What a minibinder needs to hold a bacterial phosphoesterase domain

The target is the DNA ligase D 3'-phosphoesterase domain-containing protein from Bacteria, in the form: MLKPATKNVRRFVVHEHRATHLHYDFRLEMGGVLRSWAVPRGPSMNPADKRLAMMVADHPVDYIDFEGIIPEGRYGAGPVVVWDEGTYETIESTSPEVQLEEGKFAFILKGRKLKGAFTLARFARGETGQEWLLMKKRDQFTDPAWTLRSELTPTRLRALTVKIPPRETS
The binder is a minibinder of 67 residues, which starts as: MPYEYVFASLAEVPEASRDLKDGFRELLEGKTTKDAIVKMFVEKYGLDDENADLLDQRISYLQIKYG

Predicted structure:
Amino acid sequence: MLKPATKNVRRFVVHEHRATHLHYDFRLEMGGVLRSWAVPRGPSMNPADKRLAMMVADHPVDYIDFEGIIPEGRYGAGPVVVWDEGTYETIESTSPEVQLEEGKFAFILKGRKLKGAFTLARFARGETGQEWLLMKKRDQFTDPAWTLRSELTPTRLRALTVKIPPRETS
Amino acid sequence: MPYEYVFASLAEVPEASRDLKDGFRELLEGKTTKDAIVKMFVEKYGLDDENADLLDQRISYLQIKYG
């Protein structure tokens, strides 16, 4: 039996990271790397929420399932867990790479927490060129009562070990 | 009104960029708070609720990166 066609399956992850300040990293597997944005308030399923997403350095794909405590003395020291994971697909026929280069990417998330249509849109006149918005589009998964729940519970925190992440350079 | 006023380039709103840099320096020095910076921007630049919220998030990002 042939496997389902998997070449169009692209993964996403959201890491919850408790460094000096708690934040979320939204990452899309694309072109052999994880395209990455820091989202200080985390993603939202409420279309009324505009979430700042600051584009940061690409991460290696091996980072996608990283969980652990980044050691003191390294950039981003502190615990990291997978907050959400799944796959994404483009809404438009243009490739995700081209859409991101043009500054607006519309996609569907198929995660455990994040589901349905989203947009990443770059600010036209951002100070550094890293400034994007991550926005839920209205659909059947819309949640106007959305609140973000941490996955860094005391139980999960106790299960983490100190680990050096794969080739982290950010 | 475009929300990009709080993210202005040097060519767009240089005074706002300077105010944010100065406010953030004072925040790191413990001389002010994020809420105080946002309030000053609301009063000085007439930010609506949406832009005030985006500024709050921008300052949070700066704290993640430089704090």

Where does the binder sit? It covers a patch of the target built from strand residues H23, A38, R51, L52, M54, E131 and L133, and loop residues T20, H21, P40, R41, K50, V56, Y75, F123, R125, G126, E127 and Q130. The patch mixes greasy surface (A38, L52, M54, F123, L133) with basic side chains (R41, K50, R125) and acidic ones (E127, E131). The starting binder meets it with two helices. On helix 1, F7 rests against F123 and E12 forms a salt bridge with R125. On helix 4, E50 pairs with K50, D53 and D56 with R41, and R58 with E127 and E131, while Q57, Y61, Q63 and I64 fill the spaces between.

How is each mutant judged? It is compared with the baseline, the best design so far, and replaces it only if predicted to bind better. All structures and all effects on binding described here come from computer prediction; none has been measured at the bench.

Does Y61E+Q63Y+I64L leave the binding affinity of the binder intact? No, predicted affinity drops sharply, and the baseline stays. In the baseline, Y61 lies against the target's A38 and M54, Q63 against H21, and I64 against H23 and P40. The mutant's pose is too uncertain for its new contacts to be read. Y61E probably hurts, since it sets a charge beside apolar A38 and M54, but the three mutations arrive together and can't be separated.

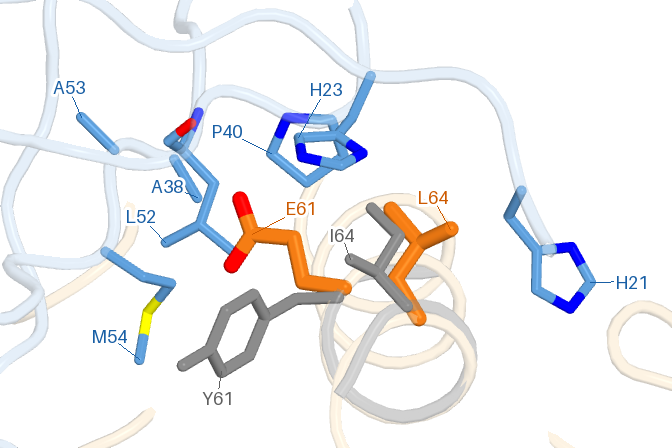
Y61E and I64L laid onto the earlier design's pose, with old side chains gray, new ones orange and target residues H21, H23, A38, P40, L52, A53 and M54 blue. In every panel, a dashed line is a polar contact in that particular model; the text follows the consensus of the predictions, so the two can differ.

Suppose E4Q+D56Q+I64T were introduced into the binder. What would happen to its binding? It would be expected to weaken, so the baseline is kept. Q4 settles on the target's F123, which E4 only grazes. Q56 keeps hold of R41, but by a hydrogen bond where D56 has a salt bridge. T64 still touches H23 but loses P40. The likely cost is the lost charge opposite R41, the smaller side chain at 64, or both.

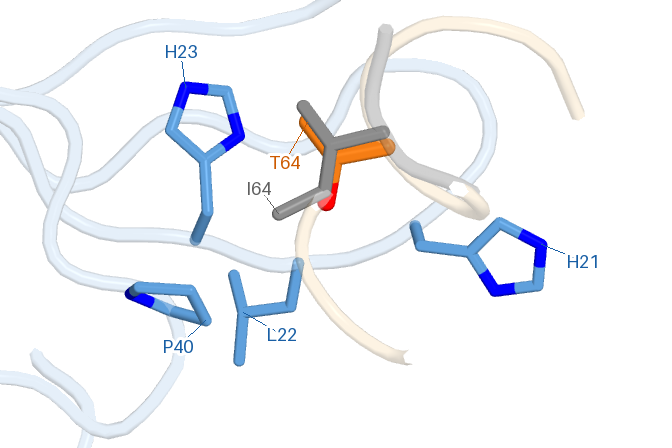
I64T, with target residues H21, L22, H23 and P40.

E4S+Q57Y+Q63Y: keep or toss, binding-wise? Toss; predicted binding is far worse. Q57 has a busy role in the baseline: it lies on the target's R41 and L52, and its side chain hydrogen-bonds to the backbone of K50 and L52. Q63 rests on H21, and E4 brushes F123. The model can't place this mutant reliably, so what replaces those contacts is unknown. Tyrosine is much bulkier than glutamine, and may not fit at 57.

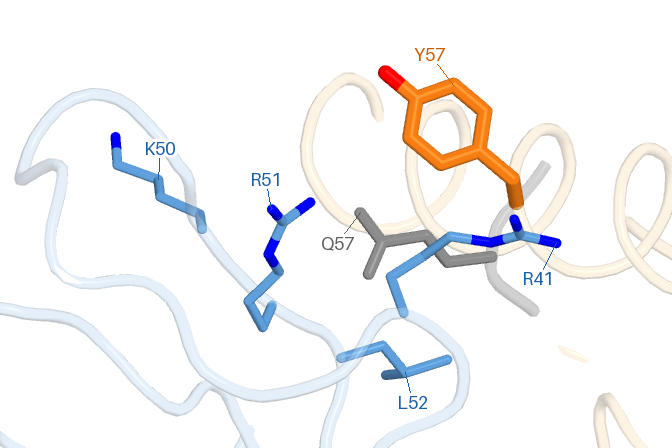
Q57Y, with target residues R41, K50, R51 and L52.

Does K21M+L54I+Q57H leave the binding affinity of the binder intact? No, the prediction is a large drop, and the baseline holds. K21, on helix 2, has no lasting contact with the target, and L54 makes only light contact with K50 and L133. Q57 has the most to lose, with its packing on R41 and L52 and its hydrogen bonds to the backbone of K50 and L52. Histidine differs from glutamine in shape and may not keep them, though the mutant's pose is too unsure to show it.

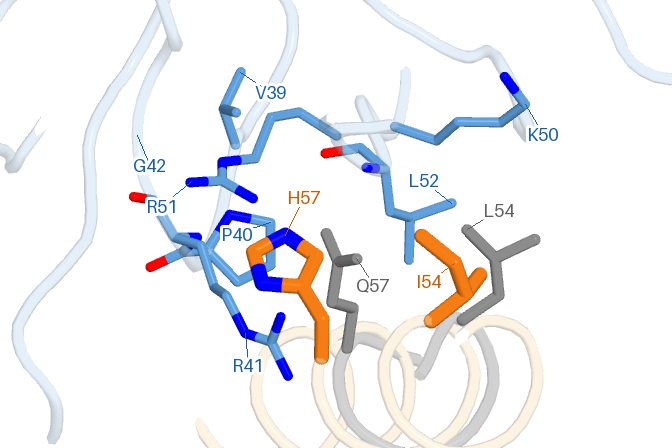
Q57H and L54I laid onto the earlier design's pose, with target residues V39, P40, R41, G42, K50, R51 and L52.

Suppose F7L+D53E+Q57D were introduced into the binder. What would happen to its binding? It would probably weaken, leaving the baseline in place. L7 merely grazes the target's F123, where F7 packs firmly. E53 lies against R41 without the salt bridge that D53 makes. D57 gains a salt bridge with R41 but gives up the hydrogen bonds to the backbone of K50 and L52. New contacts appear from L54 to L52, S60 to P40 and Y61 to Q130, yet they don't rescue the score. Losing an aromatic ring opposite F123 is one plausible cause.

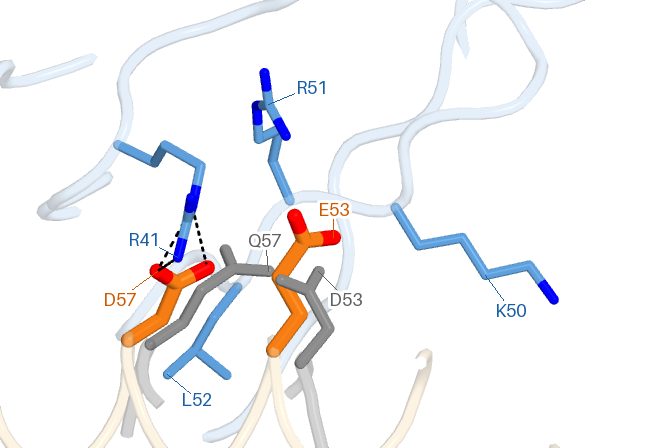
Q57D and D53E, with target residues R41, K50, R51 and L52.

E12D+L54M+Q57D: keep or toss, binding-wise? Toss; binding is predicted to worsen. D12 keeps the salt bridge with the target's R125 but no longer packs on it, as befits a shorter side chain. M54 reaches more than L54 does, lying on K50, L52 and L133. D57 again swaps its backbone hydrogen bonds for a salt bridge with R41. The shared loss at 57 is a suspect here as in the previous mutant, but neither mutant tests it alone.

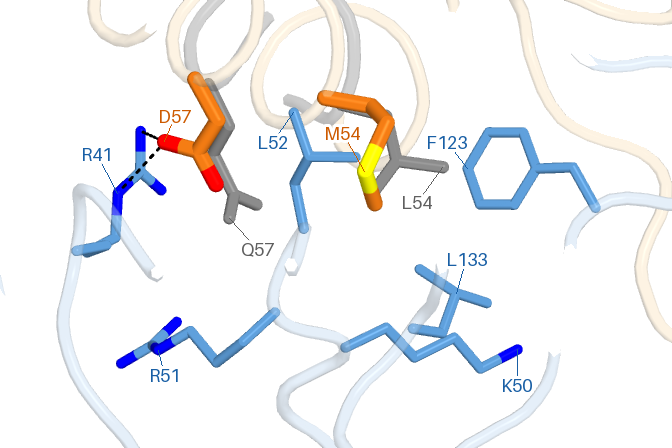
Q57D and L54M, with target residues R41, K50, R51, L52, F123 and L133.

Does F7L+D56W+Y61F leave the binding affinity of the binder intact? No, affinity is predicted to fall a long way, and the baseline stays. F61 keeps Y61's contacts with the target's A38 and M54, so the visible losses lie elsewhere. L7 has no steady contact, where F7 packs on F123. W56 lies on R41 but, being uncharged, can't form D56's salt bridge. Either loss, or both, may explain the fall.

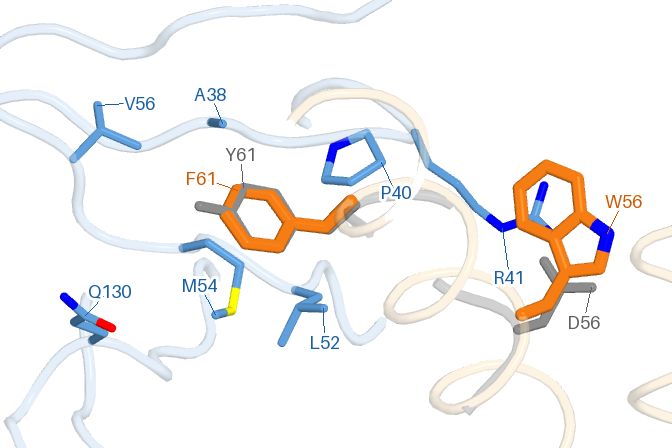
Y61F and D56W, with target residues A38, P40, R41, L52, M54, V56 and Q130.

Suppose S9L+V13N+K21E were introduced into the binder. What would happen to its binding? It would likely improve, and all three mutations pass into the baseline. None of these positions touches the target steadily, before or after. Elsewhere, Y3 comes to rest on K50, while R58 loses its salt bridge with E131 and keeps the one with E127. These contacts don't explain the gain. An effect on the binder's own fold is possible, but nothing here shows it.

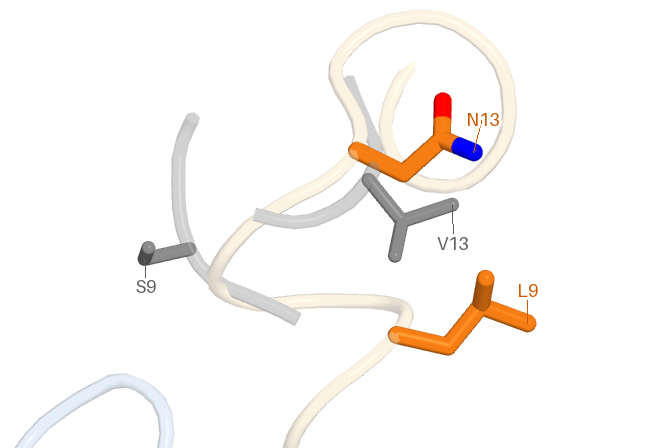
S9L and V13N, with the old binder laid onto the new pose and no target residue close enough to be drawn.

Y5N+A8D+E12Q: keep or toss, binding-wise? Keep; binding is predicted to improve, and the baseline now carries these mutations too. Y5 has no steady contact, whereas N5 packs on the target's F123 and hydrogen-bonds to the backbone of R125. A8 simply lies on R125, and D8 adds a salt bridge. Q12 gives up E12's salt bridge with the same arginine, so D8 takes over that pairing. E4 now packs on R125, and F7 spreads onto G126 and E127, while Y3 lets go of K50, F123 and L133. The new acid opposite R125 probably helps, though the mutations aren't tested singly.

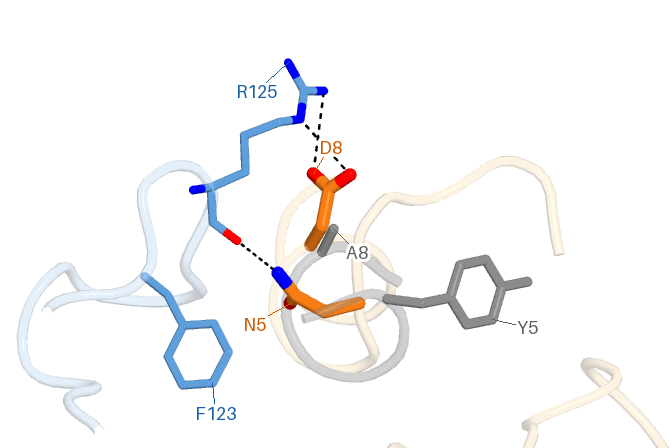
A8D and Y5N, with target residues F123 and R125.

Does F7T+E50M+R58K leave the binding affinity of the binder intact? No, it is predicted to drop, and the baseline is unchanged. F7 now spans the target's L52, F123, G126, E127 and E131; T7 keeps only F123 and E131, with a hydrogen bond to the latter. M50 still packs on K50 but loses the salt bridge. K58 pairs with E131 where R58 pairs with E127. Nearby, E4 leaves R125, N5 loses its hydrogen bond to the backbone of R125, and L10 leaves E127. Threonine's small size probably costs contact at 7.

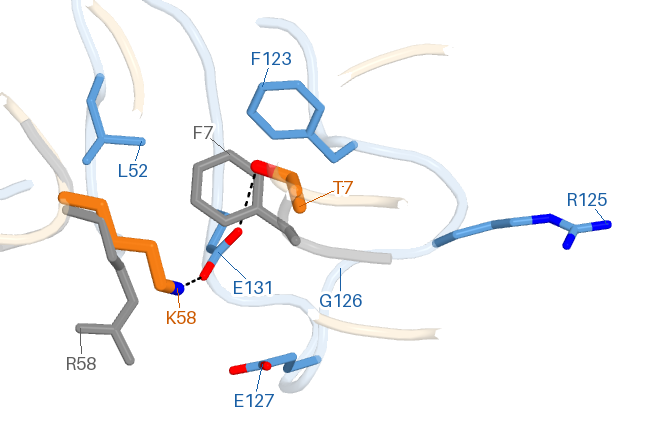
F7T and R58K, with target residues L52, F123, R125, G126, E127 and E131.

Suppose Q57E+R58Y+I64R were introduced into the binder. What would happen to its binding? It would be expected to weaken greatly, so the baseline remains. The whole pose shifts. E57 only skims the target's R41, and Q57's hold on L52 and the backbone of K50 is gone. Y58 packs on M54 but loses R58's salt bridge with E127. R64 finds no lasting contact, where I64 touches H23 and P40. N5's hydrogen bond, F7's contact with E127 and E50's packing on K50 go as well. A long charged side chain probably suits position 64 poorly, but the shift blurs every single cause.

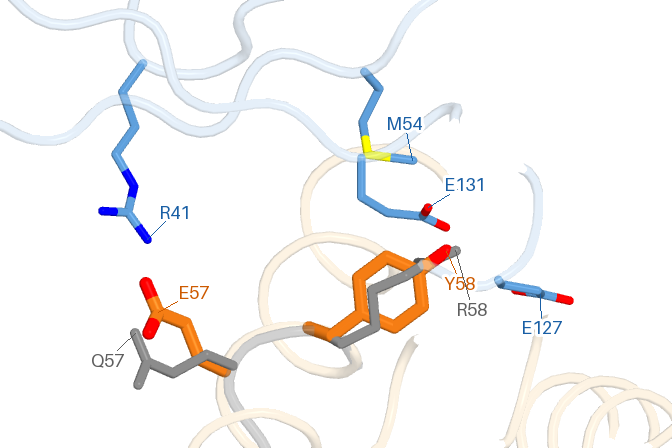
Q57E and R58Y, with the old binder laid onto the new pose and target residues R41, M54, E127 and E131.

E4H+L54F+R58D: keep or toss, binding-wise? Toss; predicted binding is much worse. F54 in fact touches more of the target than L54, adding K50 and L133 to F123. H4, however, loses E4's contact with R125, and E50 no longer packs on K50. D58 just skims L52, where R58 has a salt bridge with E127. An acid near the acidic E127 likely repels it, which may be part of the cost.

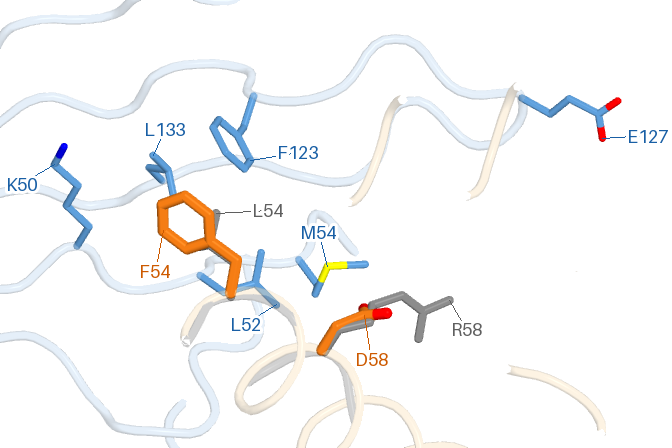
L54F and R58D, with target residues K50, L52, M54, F123, E127 and L133.

Does F7Y+D53E+I64N leave the binding affinity of the binder intact? No, the predicted loss is large, and the baseline stands. At risk are F7's broad contact with the target's L52, F123, G126, E127 and E131, D53's salt bridge with R41, and I64's contact with H23 and P40. The model gives no trustworthy placement, so their fate can't be read. Asparagine is smaller and more polar than isoleucine, a likely handicap at 64, but the other two mutations may matter as much.

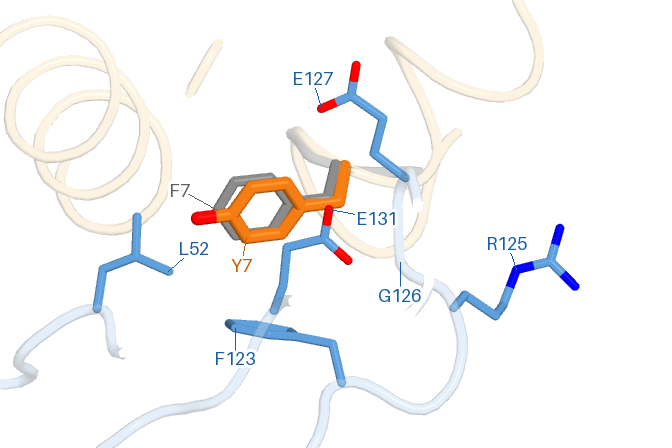
F7Y laid onto the earlier design's pose, with target residues L52, F123, R125, G126, E127 and E131.

Suppose F7V+Q57K+Q63E were introduced into the binder. What would happen to its binding? The prediction is that it would weaken severely, and the baseline is kept. The mutations strike F7's wide contact around F123, Q57's packing and backbone hydrogen bonds, and Q63's contact with H21. The new arrangement is left unresolved. K57 would bring a positive charge towards the target's R41, which probably repels it.

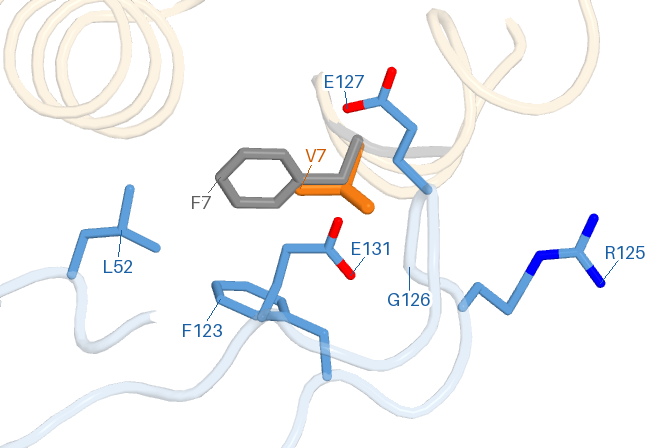
F7V laid onto the earlier design's pose, with target residues L52, F123, R125, G126, E127 and E131.

E50D+D53S+G67K: keep or toss, binding-wise? Either; predicted binding is about the same, so the baseline doesn't change. D50 does what E50 does, packing on the target's K50 and pairing with its charge. S53 replaces D53's salt bridge with R41 by a hydrogen bond. K67 still brushes T20 but no longer H21, and S60 gains contact with P40. D56 still offers R41 an acid, which may be why losing the one at 53 is tolerated.

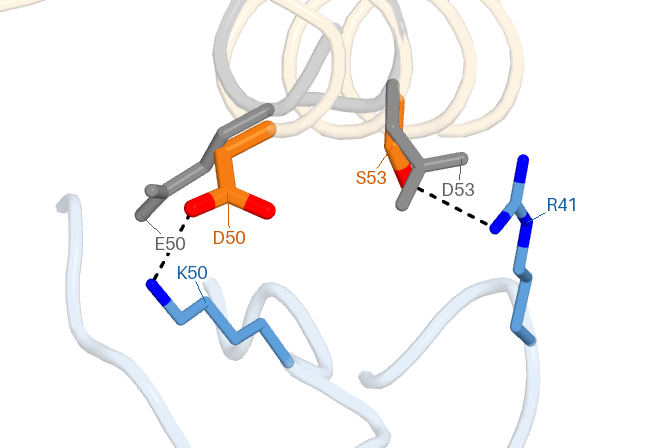
E50D and D53S, with target residues R41 and K50.

Does E4R+Y61E+Q63A leave the binding affinity of the binder intact? No, a steep drop is predicted, and the baseline stays. E4 packs on the target's R125, Y61 on A38 and M54, and Q63 on H21. With the mutations in place, no dependable pose emerges. R4 would set one positive charge near another at R125, a probable source of repulsion, and Y61E returns in losing company.

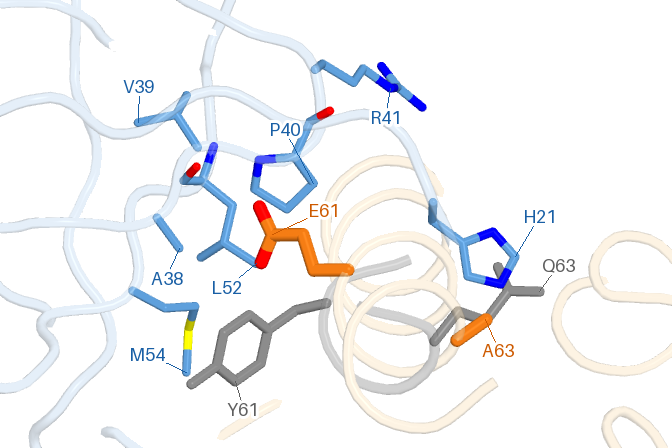
Y61E and Q63A laid onto the earlier design's pose, with target residues H21, A38, V39, P40, R41, L52 and M54.

Suppose N5V+Q57W+Q63N were introduced into the binder. What would happen to its binding? It would probably weaken by a wide margin, and the baseline survives. N5 packs on the target's F123 and hydrogen-bonds to the backbone of R125; valine's side chain can't make that bond. Q57's contacts with R41, L52 and the backbone of K50, and Q63's with H21, are also put at risk. The modelled pose is too doubtful to say which loss counts most.

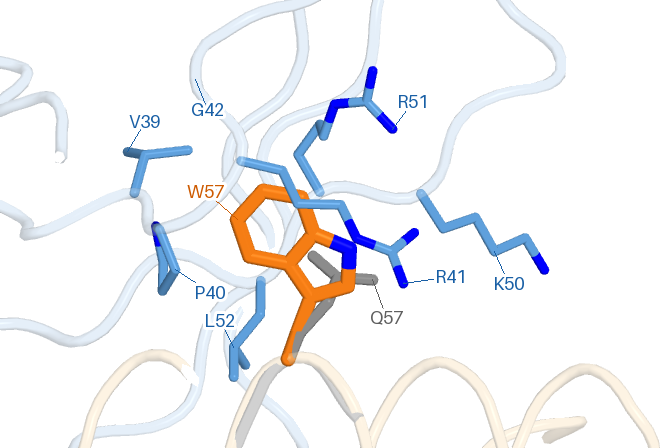
Q57W laid onto the earlier design's pose, with target residues V39, P40, R41, G42, K50, R51 and L52.

A11K+R58Y+Y61V: keep or toss, binding-wise? Either; binding is predicted to be nearly unaffected, and the baseline stays as it is. K11 packs on the target's E127 just as A11 does. Y58 trades R58's salt bridge with E127 for a hydrogen bond and adds contact with L52 and M54. V61 keeps M54 and swaps A38 for P40, which S60 also touches. The new contacts probably offset the lost ones.

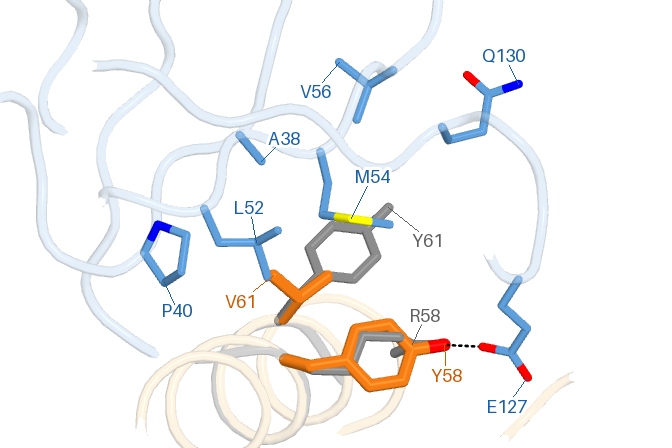
Y61V and R58Y, with target residues A38, P40, L52, M54, V56, E127 and Q130.

Which design comes out best? It is the baseline with S9L, V13N, K21E, Y5N, A8D and E12Q, predicted to bind far better than the start: MPYENVFDLLAQNPEASRDLEDGFRELLEGKTTKDAIVKMFVEKYGLDDENADLLDQRISYLQIKYG

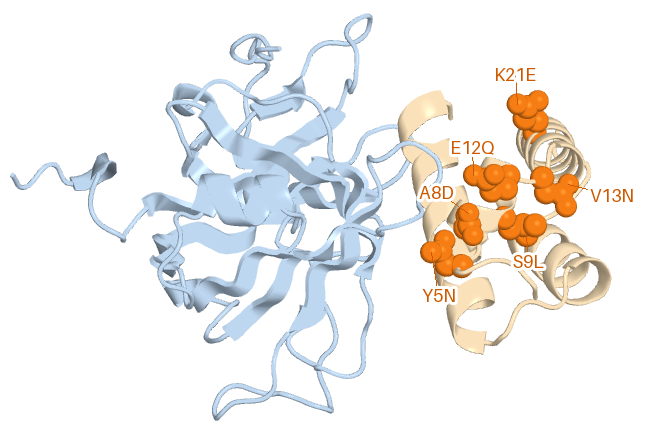
The whole final complex, target pale blue and binder pale orange, with the side chains that differ from the start as orange spheres.

So what does this target want from a binder? The predictions favor an aromatic side chain at 7, where phenylalanine covers F123 and its neighbors; leucine, threonine, valine and tyrosine all appear in losing mutants, though never alone. They favor glutamine at 57, where every replacement, whether acidic, basic or aromatic, comes with a loss. An uncharged, fairly apolar residue seems to suit 61: valine is tolerated and glutamate is not, at least in the company tried. Isoleucine at 64 and glutamine at 63 also look worth keeping, on the same shared evidence.

Charge should answer charge. Acids suit R125 from position 8, K50 from position 50, where aspartate serves as well as glutamate, and R41 from position 56. Position 53 is more forgiving, since serine is tolerated there. At 58, arginine pairs with E127, and tyrosine can stand in for it in one setting but not in another. Asparagine at 5 adds a hydrogen bond beside F123.

What is best avoided? The predictions speak against charge beside A38 and M54, an acid at 58 facing E127, and positive charge near R41 or R125. They also caution against counting contacts alone, since some losing mutants gain them, and the improvement from S9L+V13N+K21E comes from positions that never touch the target.